Replacements in a minibinder against heat shock protein 15

The target is bacterial heat shock protein 15: MTTIDATDAAVRLDRWLHATRWFKTRSIAVDAINNGRVEINGERAKPAKLVRTGDVLRIRRPPLVHEVVVTGLIERRVAAPLAQAQYAETAASIAARSRLEEQLALARVVEERRGGKLDRKDRRARERLKRSPDWAGNDGNPPT

The starting binder, which is the first parent sequence: EEEEEEEEEKLLRALEILAKSFIKRLSNIAKLFKGKDTKKIFNEAKNKIKALVKESKDEKSFFKGAIKVQKEFLKLLAKDQ

Predicted structure:
Amino acid sequence: MTTIDATDAAVRLDRWLHATRWFKTRSIAVDAINNGRVEINGERAKPAKLVRTGDVLRIRRPPLVHEVVVTGLIERRVAAPLAQAQYAETAASIAARSRLEEQLALARVVEERRGGKLDRKDRRARERLKRSPDWAGNDGNPPT
Amino acid sequence: EEEEEEEEEKLLRALEILAKSFIKRLSNIAKLFKGKDTKKIFNEAKNKIKALVKESKDEKSFFKGAIKVQKEFLKLLAKDQ
Repeated sequence: MTTIDATDAAVRLDRWLHATRWFKTRSIAVDAINNGRVEINGERAKPAKLVRTGDVLRIRRPPLVHEVVVTGLIERRVAAPLAQAQYAETAASIAARSRLEEQLALARVVEERRGGKLDRKDRRARERLKRSPDWAGNDGNPPT
Repeated sequence: EEEEEEEEEKLLRALEILAKSFIKRLSNIAKLFKGKDTKKIFNEAKNKIKALVKESKDEKSFFKGAIKVQKEFLKLLAKDQ
């Protein structure tokens, strides 16, 4: 068995992040740690920091942030379902990420409407403003 | 009184989120195995996770219980191979 299974067991942070598929390569994991995208128990860490079960990690993969509790230790990269078994995301983290994903999806819809045609009501309102006899102080640019 | 009810509802909602997440992960793990009893083993673990929603007093106790369920689940799947 390639997993470390003891109460005093520990794995390097950079190796654990790669093994659990948080980052595609160990080098990418090292870069993420050094750029402050990974915190362990509320503090920035070095790539060599030892991770133990029960540690809380905050992992920033912009625009998303994940907060996870370490539930298992592995040093070698495994299939995704087994990698996911080595940590558990907190309920607060799941909820916050879901809200952010919803907000991003909504923002894409709003941008699509800005790039599309105005509806009939807005178009008619815009036309009335342009026909106003007093244009002084009004640039005539309708909201979009 | 009403404040206490709101905190209980908030906890229940959080535990339901966690239970769904754990059950999904167990399902994905089960797909890696082709044992005779894989479906039975998964269903038993799933039911234990659902029971933890009712039994747990906070997220920490839920995680502790769920991790134990997951460890037994993995052990049974490996033996079933």

All structures and effects described here come from computation rather than measurement.

Q: What does S21->Y + N28->V + Q70->M do to the binder?

A: The mutant is predicted to bind far worse and is dropped. In the parent sequence, helix 1 residues S21 and N28 graze target I94 and rest on target P81, respectively, while Q70 in helix 3 hydrogen-bonds to the target's A85 backbone. Methionine cannot donate that bond, but the mutant has no reliable placement, and no single replacement can be blamed.

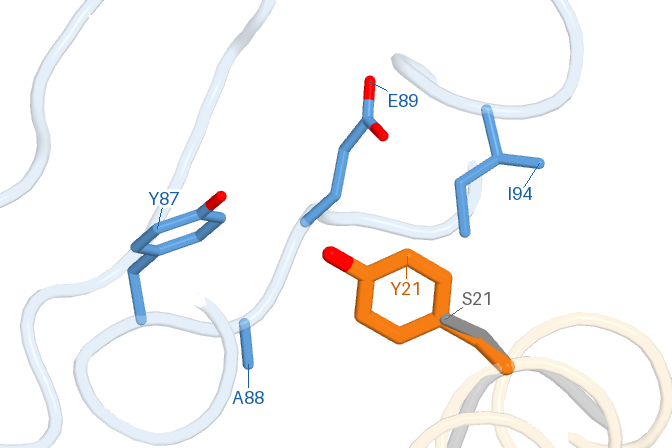
S21->Y is laid onto the parent's pose near target Y87, A88, E89 and I94, with the old side chain gray, the new one orange and target residues blue. Throughout, dashed lines are the polar contacts of just the one model drawn; only those that persist from model to model count as bonds in the text.

Q: How does E59->M, in helix 3, fare?

A: It is computed to be strongly unfavorable, so the parent sequence stays. Binder E59 only brushes target T90 and A91, yet with methionine the model cannot settle on a complex. Such light contact does not explain the loss, though the site may need a polar group.

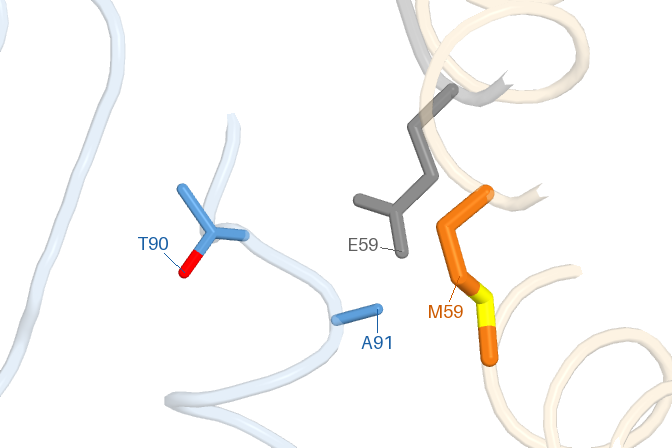
E59->M is shown beside target T90 and A91.

Q: What comes of T38->V, in helix 2?

A: Predicted binding is essentially unchanged, and the replacement is not kept. Valine swaps a hydroxyl for a methyl, and neither side chain makes lasting contact with the target.

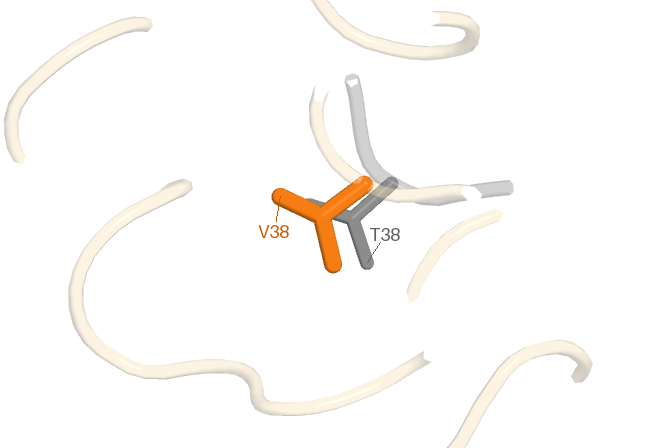
T38->V is shown with no target residue near enough to draw.

Q: And F63->M, in helix 3?

A: This mutant is predicted to bind far better and becomes the parent sequence. Methionine lies against target A88 as phenylalanine did, and binder E59 gains a hydrogen bond to the target's A91 backbone. A flexible chain in place of a rigid ring may let this end of the helix seat more closely.

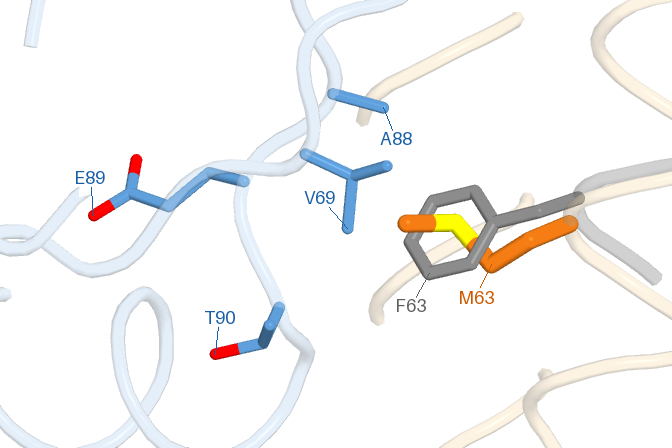
F63->M is shown among target V69, A88, E89 and T90.

Q: What is the effect of I29->F + K71->T?

A: The pair is computed to be very unfavorable and is discarded. Binder I29, in helix 1, sat against target P81, and binder K71, in helix 3, just reached target T71. No dependable pose remains. The ring could crowd the proline, but the two replacements are not tested apart.

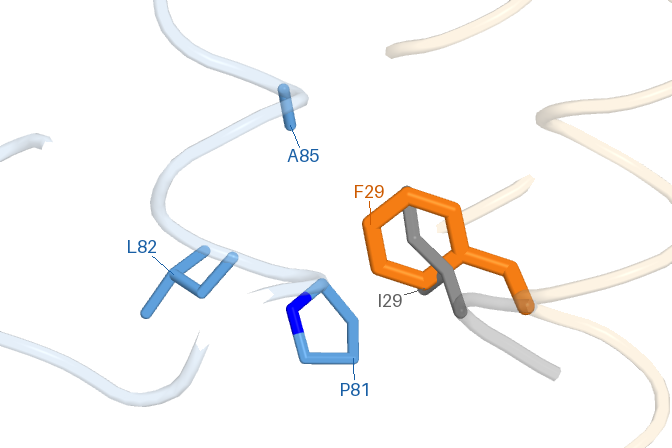
I29->F is shown near target P81, L82 and A85.

Q: What happens with R25->T, in helix 1?

A: It is computed to be favorable and joins the parent sequence. Arginine hydrogen-bonded to the backbone of target Q84 and Y87. Threonine gives up those bonds but still rests on target Q84 and A85, and binder M63 now reaches target V69. A compact side chain may allow a fit worth more than the lost bonds.

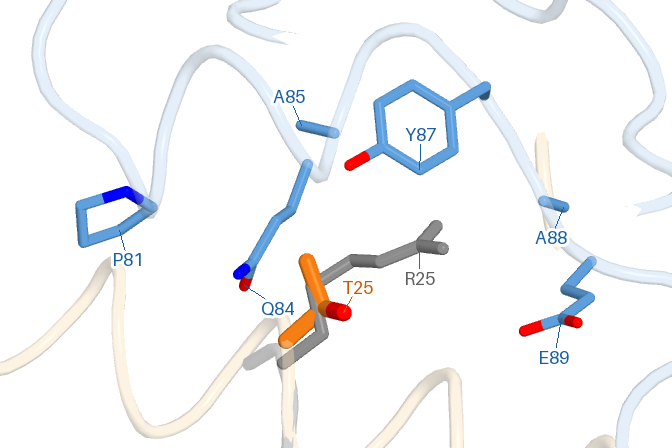
R25->T is shown with target P81, Q84, A85, Y87, A88 and E89.

Q: How does N28->K + I29->V + Q70->H compare?

A: The mutant is predicted to bind much worse and is set aside. In helix 1, position 28 still meets target P81, and position 29 both P81 and L82. In helix 3, histidine keeps glutamine's hydrogen bond to the target's A85 backbone. The binder shifts its pose, but these preserved contacts do not account for the loss.

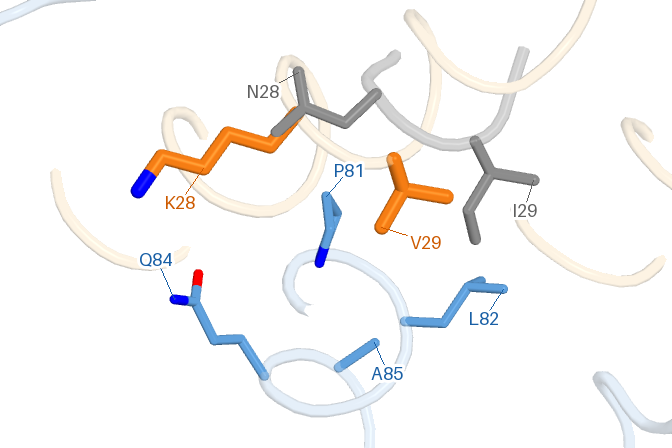
I29->V and N28->K are shown near target P81, L82, Q84 and A85.

Q: What about L32->W + M63->Q?

A: A large unfavorable effect is computed, and the parent sequence stands. In helix 1, leucine covered target P81 and L82, whereas tryptophan meets A79 and P81, and binder I29 loses L82 as well. In helix 3, polar glutamine only skims target V69 and A88, which methionine pressed against. Nonpolar packing suffers at both sites, so either could be responsible.

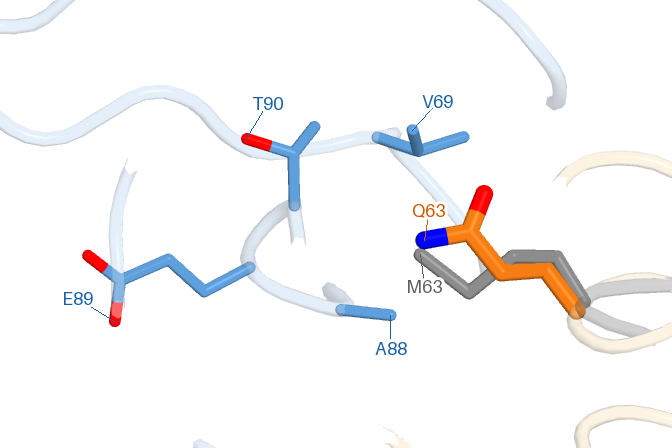
M63->Q is shown among target V69, A88, E89 and T90.

Q: Where does M63->F + E72->K, both in helix 3, lead?

A: This mutant is predicted to bind worse and is not kept. Phenylalanine retains target A88 but loses V69, and binder E59 loses its bond to the target's A91 backbone. Binder position 72 has no persistent contact with either charge. The ring is the likelier cause, given the earlier result for F63->M alone.

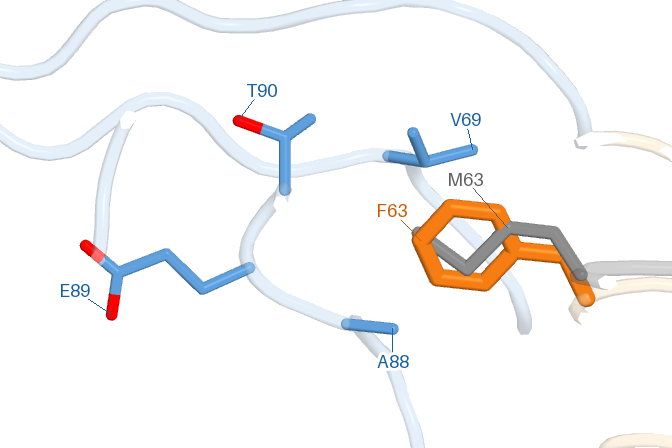
M63->F is shown with target V69, A88, E89 and T90.

Q: What does S21->F + F22->R + I29->V do in helix 1?

A: The set is computed to be favorable, and all three enter the parent sequence. Binder F21 lies against target I94, which serine hardly reached. R22 trades phenylalanine's packing on target A88 for hydrogen bonds to the backbone of A85 and Y87. V29 keeps target P81 and L82. The pose shifts, loosening binder T25 from target Q84 and binder N28 from target P81. The new contacts plausibly outweigh these losses, though this mutant cannot apportion the credit.

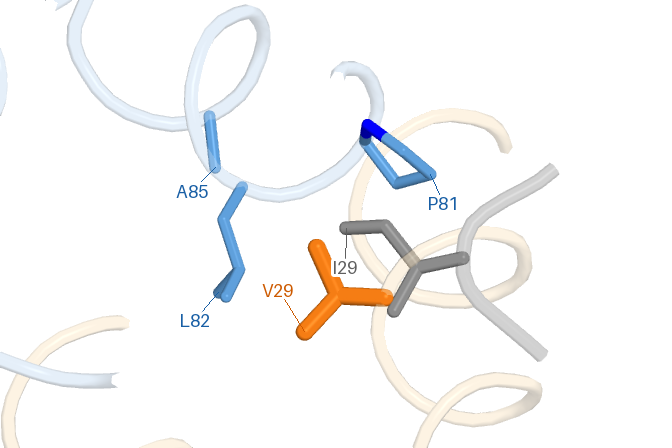
I29->V is shown beside target P81, L82 and A85.

Q: How does A14->F + E59->Y turn out?

A: It is predicted to bind far worse and is dropped. In helix 1, phenylalanine packs against target A91, which alanine only grazed. In helix 3, tyrosine lies on target V69, and glutamate's bond to the A91 backbone disappears. Binder R22 gains contact with target A88, while binder M63 loses it. As with E59->M, removing the carboxylate may be costly, although F14 could contribute.

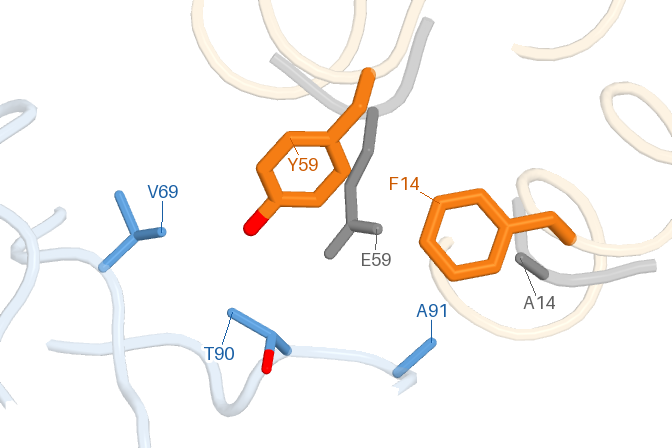
E59->Y and A14->F are shown near target V69, T90 and A91.

Q: What follows from N28->I + I67->Y?

A: The computed effect is strongly unfavorable, leaving the parent sequence in place. Binder N28, in helix 1, was only lightly touching target P81, while I67, in helix 3, rested on target T71. The mutant cannot be placed with confidence. Tyrosine may be too large beside the target's loop, but neither replacement is isolated.

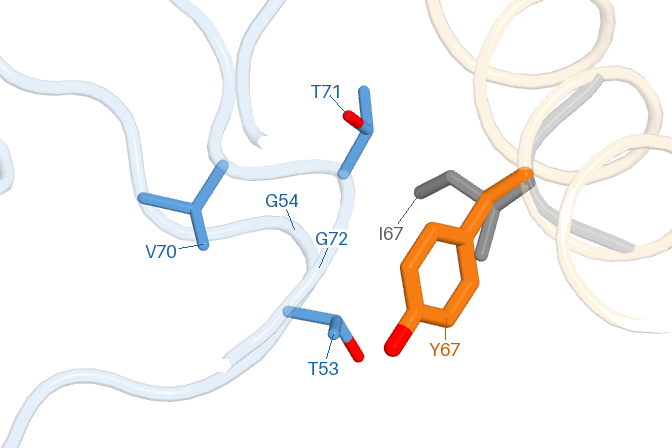
I67->Y is laid onto the parent's pose near target T53, G54, V70, T71 and G72.

Q: What about F33->H, in the loop after helix 1?

A: The mutant is predicted to bind worse, so phenylalanine stays. Neither ring holds a consistent contact with the target here, leaving the result unexplained by the interface. The more hydrophobic ring might support the binder's own fold.

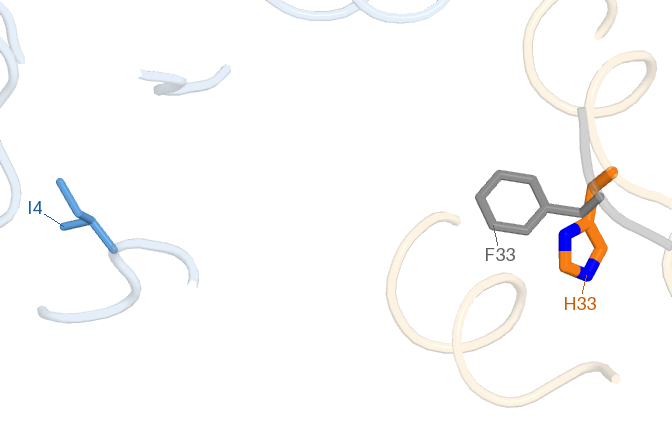
F33->H is shown near target I4.

Q: What happens on making R22->F alone?

A: This helix 1 reversion is computed to be unfavorable and is not adopted. The hydrogen bonds to the backbone of target A85 and Y87 give way to packing on A88, and binder N28 regains target P81. Arginine's advantage is isolated here, and probably comes from donating bonds to backbone carbonyls, which phenylalanine cannot do.

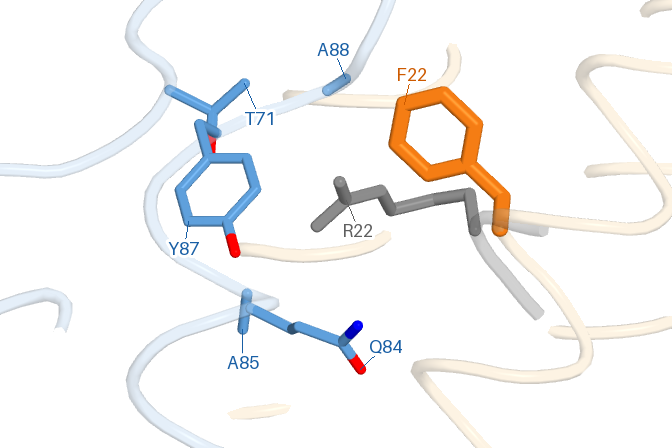
R22->F is shown among target T71, Q84, A85, Y87 and A88.

Q: How does A66->L + Q70->H, in helix 3, perform?

A: The mutant is predicted to bind better and becomes the parent sequence. Leucine just reaches target A88, where alanine had no regular contact. Histidine keeps the bond to the target's A85 backbone, adds one to Q86, and packs against T71, A85 and Q86. Binder R22 gains a bond to target T71 and packing on T71 and A85, though binder L32 loses target L82. The richer polar network may explain the gain, but H70 also appeared in an unfavorable mutant and cannot take sole credit.

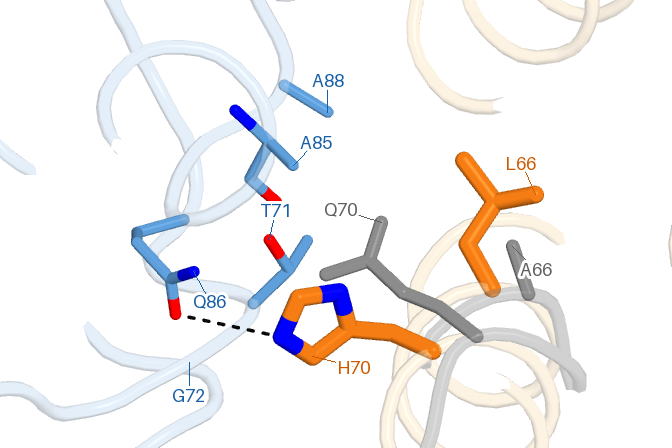
Q70->H and A66->L are shown with target T71, G72, A85, Q86 and A88.

Q: What is the result of R22->P + L32->M, in helix 1?

A: It is computed to be highly unfavorable and is discarded. Proline loses all of arginine's contacts with target T71, A85 and Y87. The pose moves, and binder H70 loses its bonds to target A85 and Q86. Methionine adds target L82 to leucine's contact with P81. Proline is the likelier cause, since it also tends to break helices.

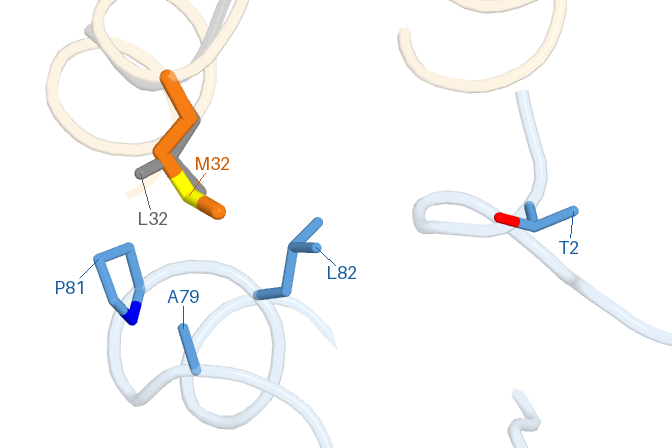
L32->M is shown near target T2, A79, P81 and L82.

Q: And K24->L, in helix 1?

A: The computed effect is about neutral, and lysine is retained. Neither side chain engages the target steadily, so the change from charged to hydrophobic seems to matter little.

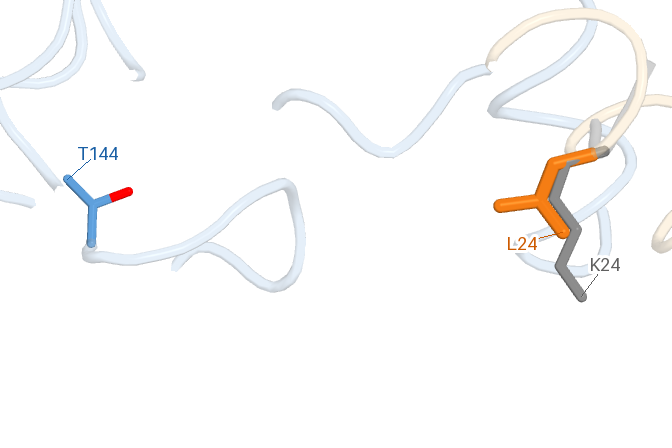
K24->L is shown with target T144.

Q: What does L18->W + H70->L do?

A: The mutant is predicted to bind much worse and is not kept. Binder L18, in helix 1, rested on target A91, and H70, in helix 3, bonded to target A85 and Q86. No trustworthy pose emerges. Leucine cannot make histidine's bonds, and tryptophan may be too bulky, so either could be at fault.

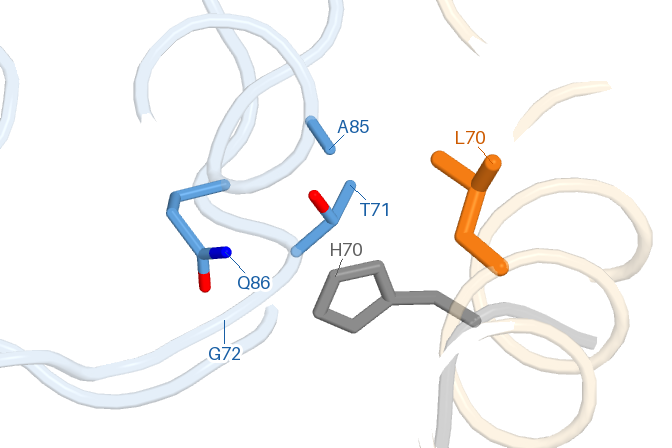
H70->L is shown among target T71, G72, A85 and Q86.

Q: Which design is best overall?

A: The last parent sequence, carrying S21->F + F22->R + R25->T + I29->V + F63->M + A66->L + Q70->H, is predicted to bind far better than the start, with a confidently modelled interface.

Its sequence: EEEEEEEEEKLLRALEILAKFRIKTLSNVAKLFKGKDTKKIFNEAKNKIKALVKESKDEKSFMKGLIKVHKEFLKLLAKDQ

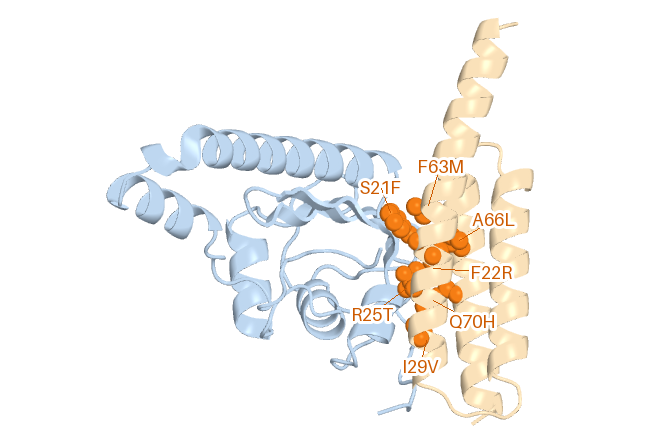
The whole final complex is shown with the target pale blue, the binder pale orange and side chains that differ from the start as orange spheres.

Q: What does this target want from a binder?

A: The predictions favor hydrogen bonds to the target's backbone, surrounded by nonpolar packing from helices 1 and 3. Binder R22 bonds to target A85, Y87 and T71, binder H70 to target A85 and Q86, and binder E59 to target A91. Around them, the predictions favor flexible methionine at 63 against target V69 and A88, and compact threonine at 25 against Q84 and A85. Binder L18 and F21 cover target A91 and I94, V29 and L32 meet target P81, and I67 rests on target T53 and T71. Binder F33, which reaches target I4 in the final model, is preferred to histidine.

The predictions argue against phenylalanine at binder positions 22 or 63 and methionine at 59. Proline at 22, nonpolar residues at 70, and large rings at 14, 18, 29, 32, 59 or 67 also warrant caution, though each appeared only alongside other replacements.